# An antibody Fv against ribosomal protein L20, one mutation at a time

The target is bacterial 50S ribosomal protein L20.

Target sequence: MRVLAYTALPSQAVIKAGQYAYRDRRQKKRQFRQLWIARINAAARQNGISYSKFINGLKKASVEIDRKILADIAVFDKIAFTALVEKAKAALA

Starting Fv, numbered sequentially along each chain: VH: QVQLVQSGAEVKKPGSSVKVSCKASGGTPGRNLISWVRQAPGQGLEYLGWIILVIGYAKYNEKFKGRVTITADKSTSTAYMELSSLRSEDTAVYYCARPSDDPDEGPFSLAYWGQGTMVTVSS VL: DVVMTQSPLSLPVTLGQPASISCRSSQSLLSSDGNNKLYWFQQRPGQSPRRLIYKASNRDSGVPDRFSGSGSGTDFTLKISRVEAEDVGVYYCMQGIQIPVTFGQGTKLEIK

Here is the predicted structure of the unmutated complex.
């Protein structure tokens, strides 16, 4: 008798909608991080350094700025970004 | 608990300079991107510039270029704003501000504000 | 520079009634990351500015839910559903999309 299966359980549409909403929020967050990295890498390449060397150089220089701030600076103020690259290059030398 | 604590009120004569300090504490040091904003009595808010405290890089509003110098002392987490060639029109409360520690916020979200420093320029 | 225009500049409101403040920008504040770089501040008499709303519609911690922000692109609104006596002060919008950061002229909210 399948009547009991319909009365107490959430529908598949409700369960699927909840799963899609959760997945969509996670996927959107990952896409924004990829955008941040792409922005940083493009700006670093314009200054003659790879993303990996740039991040490693900043780490060696004890410059603690997160990726979101770095990405914003890369777009917002190219001269500020060049100053960061010079710090990274100096620490790698 | 991020705090921005500014130096005390100042009374200055025209033609002199003033240097206001802003000490940042209680937050992530890499988020100490300090902006300076002023407010003349009865007037709105006016942006002066900002500094990336950890590297000492400063950028200024072109309106104030040549008169404003923003510097940092990384060892004390303190930013300084110096305004030269003071005029009576520079009488204002000077504020420092910074973003929150939330990595999703950009450098100009101005989540935390100092208490303000009144600078009075009179002859 | 991005010009920020608020209206009204003076807003007398009866206690318990709604209030609405408009802010327009001379160019879009929608960033490529999908966020509007628009912020609302409250300045009570004699105090520092206090952020109420970030990224157009997100309430800061400790801000009452009677405050809400909306809008996108160039047109934004701050609403107070029921004005209380503690809401007296000047309200500013601000853009954070480009340097220099710019503010609206301010809207003075008073209880009549």
């Amino acid at each position: 008798m399948r009547v009991l299966a319909y009365t107490a359980l959430p529908s598949q549409a409700v369960i699927k909608a909840g799963q899609y909403a959760y997945r969509d929020r996670r996927q959107k967050k990952r896409q924004f991080r990829q955008l941040w990295i792409a922005r940083i890498n493009a700006a670093a390449r314009q200054n003659g350094i790879s993303y990996s060397k740039f991040i490693n150089g900043l780490k060696k220089a004890s410059v603690e700025i997160d990726r979101k701030i770095l990405a914003d600076i890369a777009v917002f103020d190219k001269i500020a970004f060049t100053a960061l690259v010079e710090k990274a290059k100096a620490a790698l030398a | 608990q991020v705090q921005l604590v500014q130096s005390g009120a100042e009374v200055k004569k025209p033609g002199s300079s003033v240097k206001v300090s802003c000490k940042a504490s209680g937050g992530t040091p890499g988020r100490n991107l300090i902006s300076w904003v002023r407010q003349a009595p009865g007037q709105g808010l006016e942006y002066l510039g900002w500094i990336i405290l950890v590297i000492g890089y400063a950028k200024y509003n072109e309106k104030f270029k040549g008169r404003v110098t923003i510097t940092a002392d990384k060892s004390t987490s303190t930013a300084y704003m110096e305004l030269s060639s003071l005029r009576s029109e520079d009488t204002a409360v000077y504020y420092c501000a910074r973003p929150s520690d939330d990595p999703d916020e950009g450098p100009f979200s101005l989540a935390y504000w100092g208490q303000g420093t009144m600078v009075t320029v009179s002859s | 520079d991005v010009v920020m225009t608020q209206s009204p500049l003076s807003l007398p409101v009866t206690l318990g009634q709604p209030a609405s403040i408009s802010c327009r920008s001379s160019q879009s504040l929608l960033s490529s990351d999908g966020n509007n770089k628009l912020y609302w501040f409250q300045q009570r008499p004699g105090q520092s500015p206090r952020r109420l709303i970030y990224k157009a519609s997100n309430r800061d911690s400790g801000v009452p839910d009677r405050f809400s922000g909306s809008g996108s692109g160039t047109d934004f609104t701050l609403k107070i559903s029921r004005v209380e006596a503690e809401d007296v002060g000047v309200y500013y919008c601000m853009q954070g999309i480009q340097i220099p950061v710019t503010f609206g002229q301010g809207t003075k909210l008073e209880i009549k």

All structures and effects described here are computed predictions, and none has been checked by experiment.

## 1. Heavy-chain R31H

The predicted effect of heavy-chain R31H on affinity is strongly detrimental. In the starting design, which serves as the first template, this CDR-H1 arginine forms a salt bridge with target D66 and lies against target I69. Histidine is shorter and mostly uncharged, so it may suit this acidic loop less well. The variant cannot be placed reliably on the target, however, which leaves the cause uncertain.

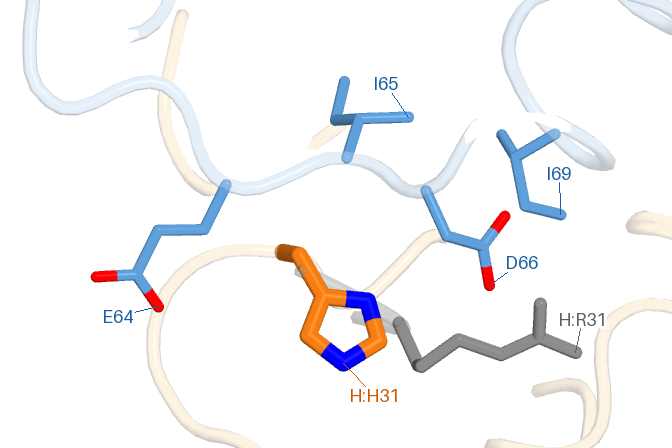
Heavy-chain R31H laid onto the template's pose, with the old side chain gray, the new one orange, and target E64, I65, D66 and I69 blue. These views use one predicted model apiece and draw its polar contacts as dashes; only those that persist from model to model count as bonds in the text.

## 2. Light-chain S31W

With light-chain S31W, the modelled grip on the target tightens. The serine in CDR-L1 has no steady partner, whereas tryptophan hydrogen-bonds to target D72 and rests on target V75 and F76. An indole plausibly suits this helix because it offers both a polar NH and a broad nonpolar face.

Elsewhere, heavy-chain W50 and I55 gain contacts with target I73 and A83, respectively, while heavy-chain G30 loses its backbone hydrogen bond to target E64 and heavy-chain V54 leaves target I65. This variant becomes the template.

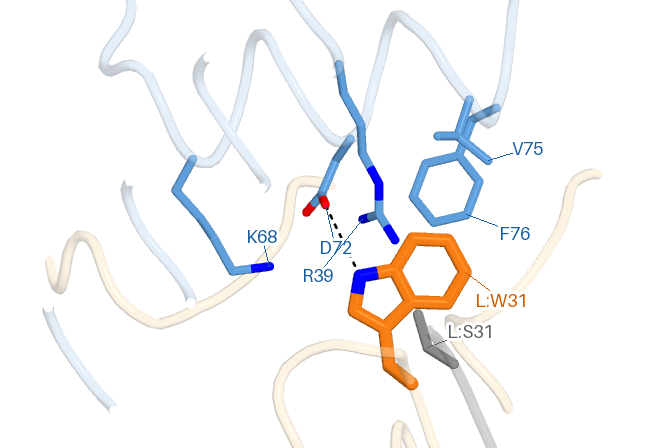
Light-chain S31W with target R39, K68, D72, V75 and F76.

## 3. Light-chain I97L

Compared with the template, light-chain I97L is predicted to reduce affinity. The CDR-L3 isoleucine only grazes target F76, and leucine makes no lasting contact. The heavy-chain contact changes of step 2 are reversed, with heavy-chain W50 moving from target I73 to F76. This suggests an indirect effect on how the Fv sits. Isoleucine is retained.

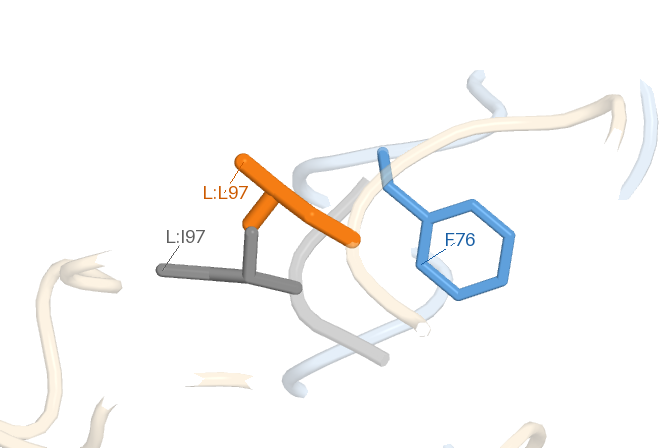
Light-chain I97L with target F76.

## 4. Heavy-chain L33Y

In the heavy-chain L33Y variant, the computed interaction is greatly weakened. The template's CDR-H1 leucine sits against target I69, and with tyrosine no dependable binding arrangement emerges. The larger, hydroxyl-tipped ring may not fit beside this aliphatic patch, though there are no new contacts to confirm it. The template stands.

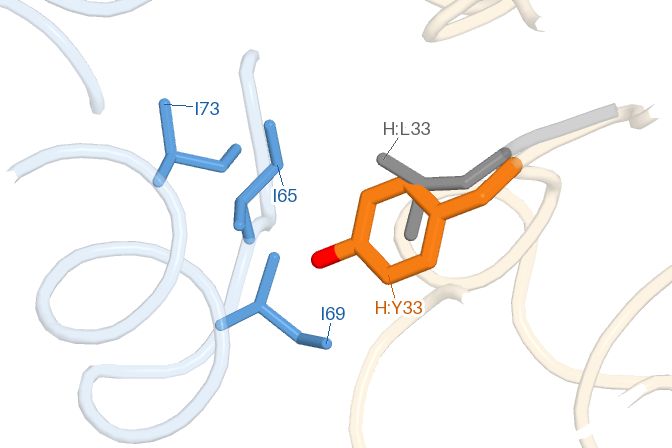
Heavy-chain L33Y laid onto the template's pose, with target I65, I69 and I73.

## 5. Heavy-chain Y57A

The expected effect of heavy-chain Y57A is a large loss of affinity. This CDR-H2 tyrosine hydrogen-bonds to target D77 and spreads across target D77, I79, A80 and A83. The alanine variant has no well-defined position on the target, probably because a methyl group can replace neither the ring's surface nor its hydroxyl. Tyrosine stays.

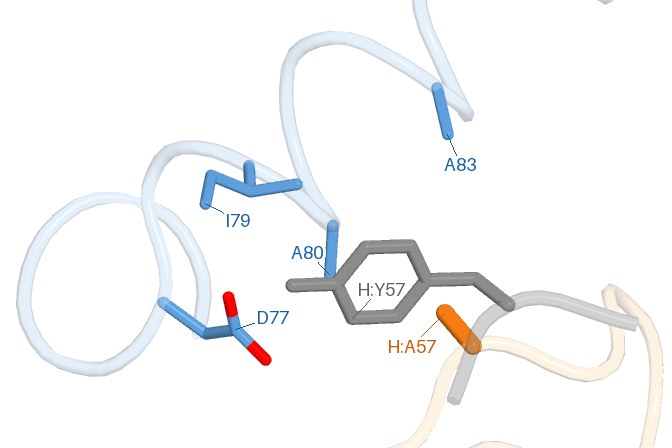
Heavy-chain Y57A with target D77, I79, A80 and A83.

## 6. Heavy-chain I55V

The predicted grip of the heavy-chain I55V variant loosens sharply. In CDR-H2, isoleucine nestles among target V63, A83, L84 and K87. Valine, one carbon smaller, reaches only the last two. Heavy-chain L33 and W50 also lose their contacts with target I69 and I73, although heavy-chain R31 adds packing against target D66. Incomplete filling of a largely nonpolar site is a likely cause, and the mutation is dropped.

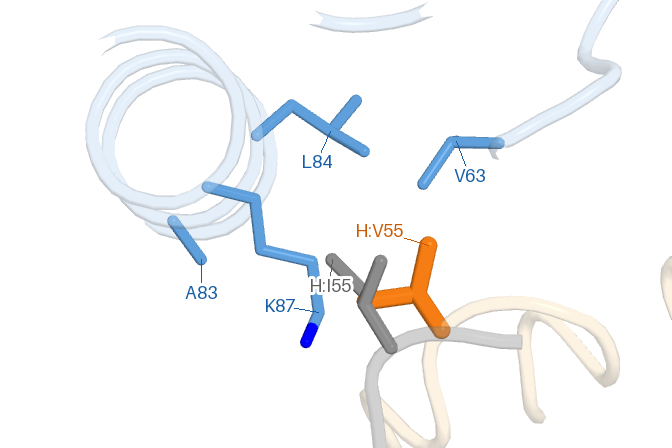
Heavy-chain I55V with target V63, A83, L84 and K87.

## 7. Light-chain S32W

Relative to the template, light-chain S32W is predicted to enhance affinity. The CDR-L1 serine offers a hydrogen bond to target R39. Tryptophan instead lies against target W36, R39, A71 and V75 and hydrogen-bonds to target D72, while heavy-chain V54 regains target I65. Spanning two helical segments appears to help in this template. The mutation is carried forward alongside light-chain S31W.

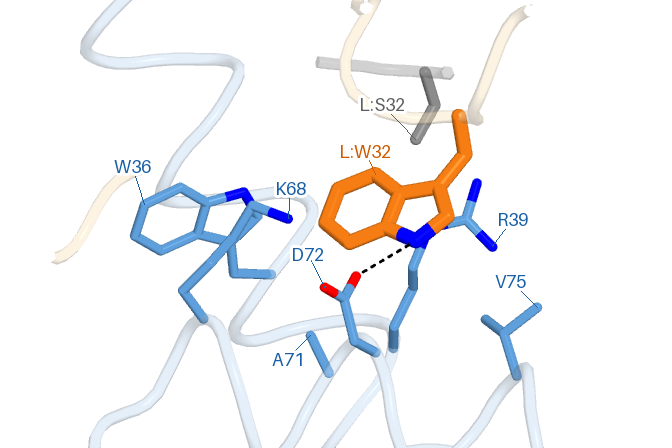
Light-chain S32W with target W36, R39, K68, A71, D72 and V75.

## 8. Light-chain D33G

In the light-chain D33G variant, the modelled interaction is much weaker. The CDR-L1 aspartate forms a salt bridge with target K68, whereas glycine merely brushes target F32. Neighbouring light-chain W32 loses its contacts with target W36 and A71 and its hydrogen bond to target D72.

A new salt bridge from light-chain K37 to target D72 does not compensate, nor does contact between heavy-chain V54 and target V63. Both the missing charge and a more flexible loop may contribute. Aspartate is kept.

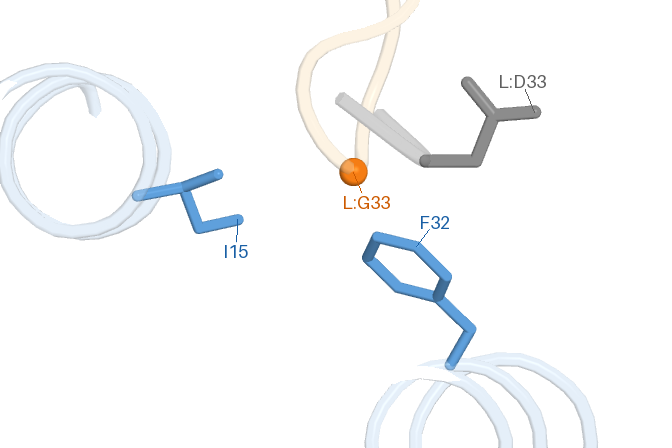
Light-chain D33G, with the template laid onto the variant's pose, near target I15 and F32.

## 9. Heavy-chain I55L

The computed effect of heavy-chain I55L on affinity is severely detrimental. Like valine, leucine keeps target L84 and K87 but misses target V63. Contacts appear elsewhere (heavy-chain W50 with target F76, heavy-chain V54 with target V63, light-chain W32 with target K68) without making up the loss. Because leucine and isoleucine are isomers, the site seems to discriminate by shape as well as size. The template is unchanged.

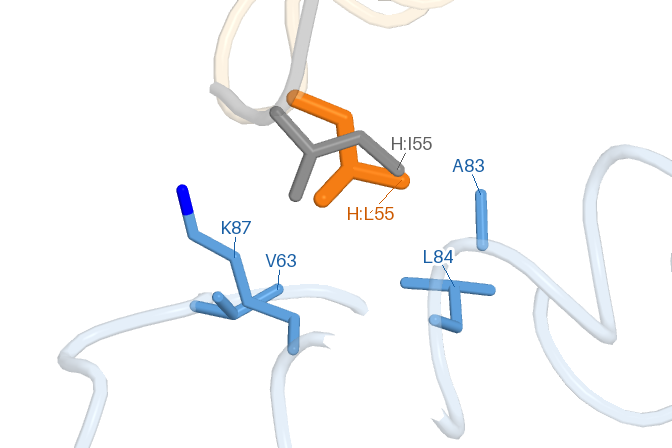
Heavy-chain I55L with target V63, A83, L84 and K87.

## 10. Light-chain D33L

With light-chain D33L, the grip on the target is expected to loosen greatly. Leucine gives up the salt bridge to target K68 and settles against target F32 and L35, while light-chain K37 again pairs with target D72. Glycine and leucine differ widely in size and flexibility, so the lost charge pair is the simplest explanation for both results. Aspartate again stays.

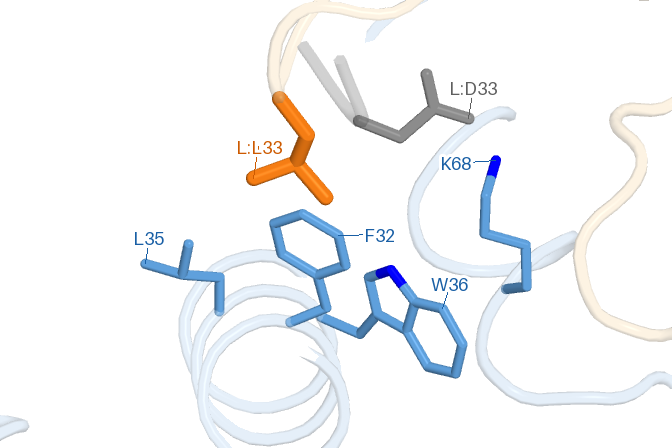
Light-chain D33L with target F32, L35, W36 and K68.

## 11. Heavy-chain Y57R

Set against the template, heavy-chain Y57R is predicted to reduce affinity steeply. Arginine still covers target D77, I79 and A80, and it replaces tyrosine's hydrogen bond to target D77 with a salt bridge. However, heavy-chain K59 loses its own salt bridge to that aspartate and simply rests against it. Heavy-chain I55 and P107 also lose target V63 and I69, respectively.

The new charge pair thus appears only to displace an existing one. Together with the alanine result, this points to a need for the aromatic ring, and tyrosine is retained.

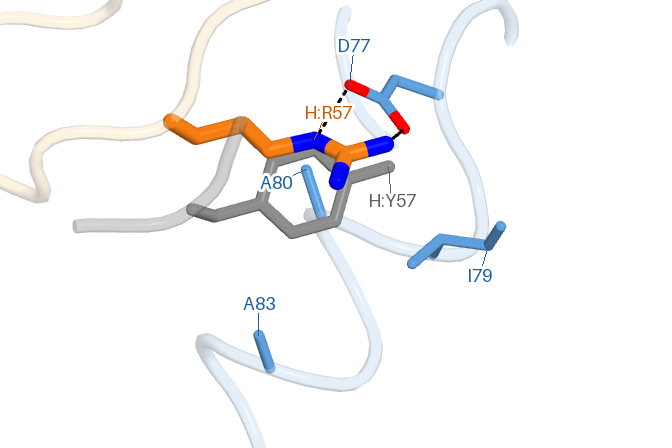
Heavy-chain Y57R with target D77, I79, A80 and A83.

## 12. Heavy-chain T28G

In the heavy-chain T28G variant, the predicted interaction is strengthened. Neither residue at this CDR-H1 position has a steady contact with the target, so the visible changes lie elsewhere. Heavy-chain N32 gains a hydrogen bond to the backbone of target E64, and heavy-chain V54 and P103 meet target V63 and D66, respectively. Meanwhile, heavy-chain R31 leaves target D66 and I69, and heavy-chain L33 also leaves target I69.

Glycine's backbone freedom may let CDR-H1 settle differently against the target loop, although the contacts alone do not show why the exchange is favorable. This variant becomes the template.

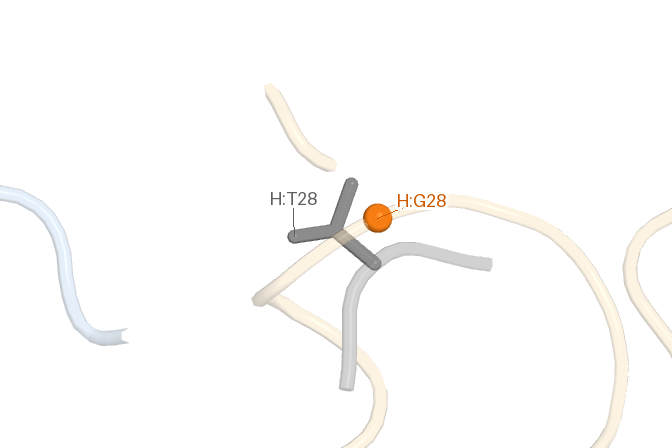
Heavy-chain T28G, with no target residue close enough to be drawn.

## 13. Heavy-chain V54S

No appreciable effect on affinity is expected from heavy-chain V54S. The CDR-H2 valine leans on target V63, while serine only skims target V63 and K87. This packing seems to contribute little, in contrast to that of adjacent heavy-chain I55. The template keeps valine.

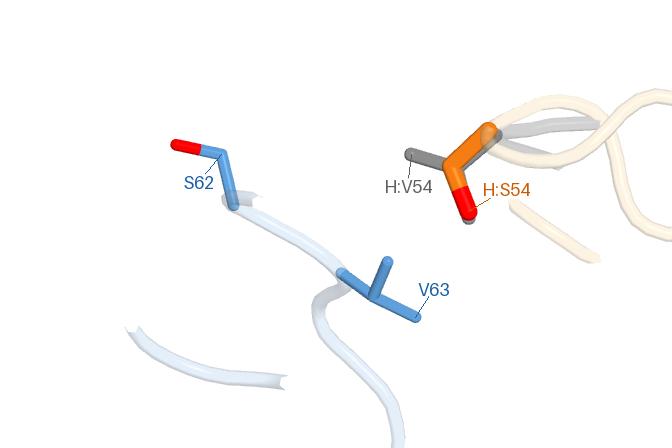
Heavy-chain V54S with target S62 and V63.

## 14. Light-chain Q98W

The modelled grip of the light-chain Q98W variant neither tightens nor loosens. In CDR-L3, glutamine scarcely reaches target F76. Tryptophan packs against it, as heavy-chain W50 now does too. That target ring is already covered by light-chain W31 and heavy-chain P107 and F108, so further burial may offer little. The mutation is not adopted.

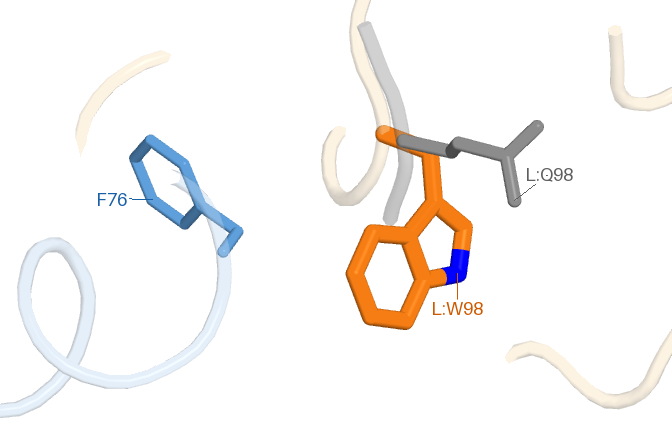
Light-chain Q98W with target F76.

## 15. Heavy-chain P29S

Compared with the template, heavy-chain P29S is predicted to preserve affinity. Both residues contact target E64 from CDR-H1, and serine adds a hydrogen bond to target D66. That bond may only repay the cost of displacing water or of losing proline's rigidity. Proline remains.

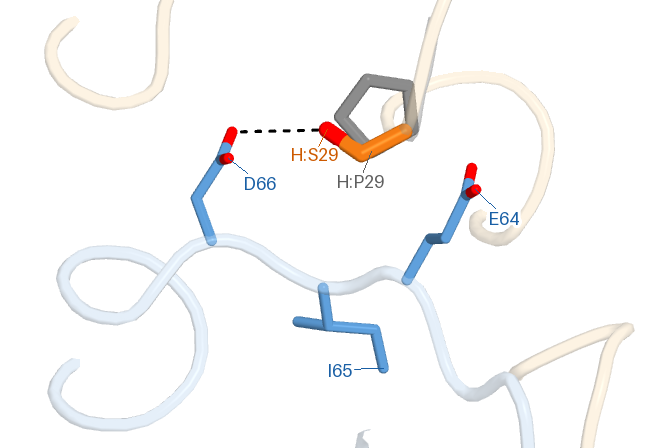
Heavy-chain P29S with target E64, I65 and D66.

## 16. Heavy-chain I55D

In the heavy-chain I55D variant, the computed interaction is drastically weakened. Isoleucine's close fit against target V63, A83, L84 and K87 gives way to glancing contacts with target A80, A83, L84 and K87. No salt bridge forms with the lysine. A short, charged side chain presumably fills this nonpolar site poorly and is costly to bury, so isoleucine stays.

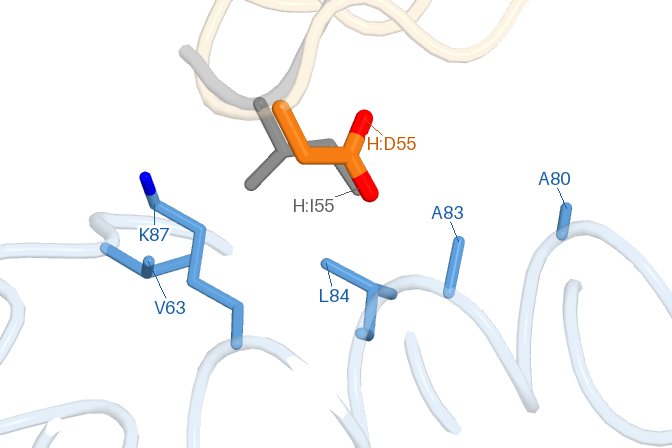
Heavy-chain I55D with target V63, A80, A83, L84 and K87.

## 17. Light-chain W32S

Light-chain W32S, which reverses step 7, has essentially no predicted effect on affinity. Tryptophan contacts target L35, W36, R39, K68, A71 and V75 and hydrogen-bonds to target D72, whereas serine only hydrogen-bonds to target R39.

In exchange, heavy-chain I52 and D104 reach target L84 and K68, respectively, and light-chain D33 no longer sits near the like charge of target D72. These shifts may offset the lost packing, which would make the tryptophan's value depend on its surroundings. The template retains tryptophan.

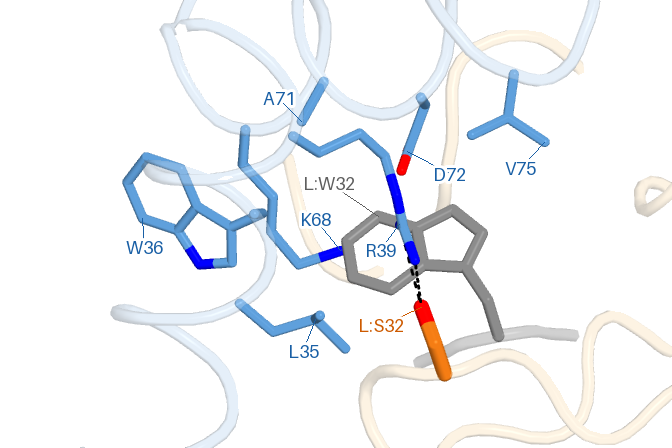
Light-chain W32S with target L35, W36, R39, K68, A71, D72 and V75.

## 18. Heavy-chain K59N

With heavy-chain K59N, the expected grip stays about the same. In this template the CDR-H2 lysine makes only marginal contact with target D77, so there is no salt bridge to lose. Asparagine hydrogen-bonds to that aspartate, light-chain I99 also reaches it, and heavy-chain I52 meets target L84. These additions bring no evident advantage, and lysine is kept.

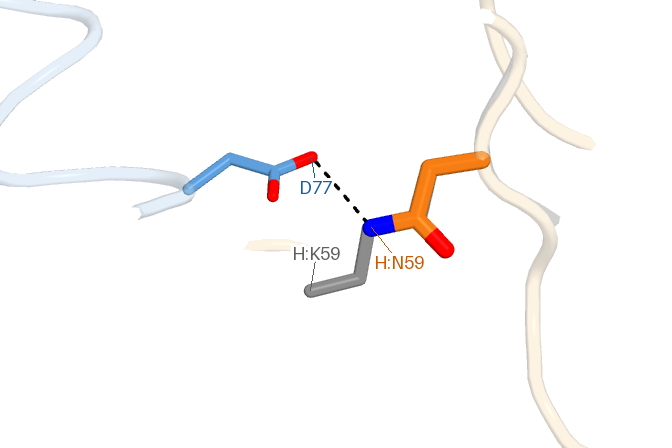
Heavy-chain K59N with target D77.

## The resulting design

The best design overall is the template from step 12, which combines light-chain S31W and S32W with heavy-chain T28G. It is predicted to bind far better than the starting Fv, and its interface is modelled with confidence.

Final sequence: VH: QVQLVQSGAEVKKPGSSVKVSCKASGGGPGRNLISWVRQAPGQGLEYLGWIILVIGYAKYNEKFKGRVTITADKSTSTAYMELSSLRSEDTAVYYCARPSDDPDEGPFSLAYWGQGTMVTVSS VL: DVVMTQSPLSLPVTLGQPASISCRSSQSLLWWDGNNKLYWFQQRPGQSPRRLIYKASNRDSGVPDRFSGSGSGTDFTLKISRVEAEDVGVYYCMQGIQIPVTFGQGTKLEIK

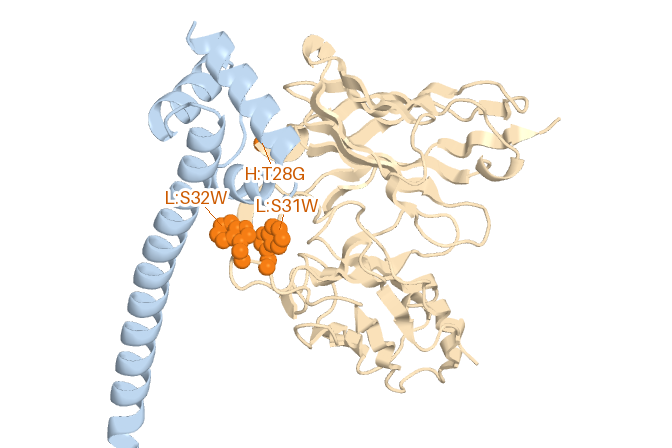
The whole final complex, with the target pale blue, the binder pale orange, and side chains that differ from the start as orange spheres.

## What L20 wants from a binder

The predictions favor two closely fitted anchors in CDR-H2. Heavy-chain position 55 calls for isoleucine against target V63, A83, L84 and K87, where even valine and leucine are poor substitutes. Heavy-chain position 57 favors tyrosine, which both covers target I79 and A80 and hydrogen-bonds to target D77.

In CDR-L1, they favor tryptophan at light-chain position 31, facing target D72, V75 and F76, and aspartate at light-chain position 33, paired with target K68. Tryptophan at light-chain position 32 helps in one template, but serine does about as well once heavy-chain G28 is present. That glycine is itself favored, apparently through its influence on CDR-H1.

The changes to avoid are those that shrink, reshape or add charge to the CDR-H2 anchors, or remove the acid facing target K68. Heavy-chain R31H and L33Y and light-chain I97L are also disfavored in the templates where they are tried. Heavy-chain positions 29, 54 and 59 and light-chain position 98 tolerate the substitutions examined, but additional hydrogen bonds or packing there bring no predicted gain in affinity.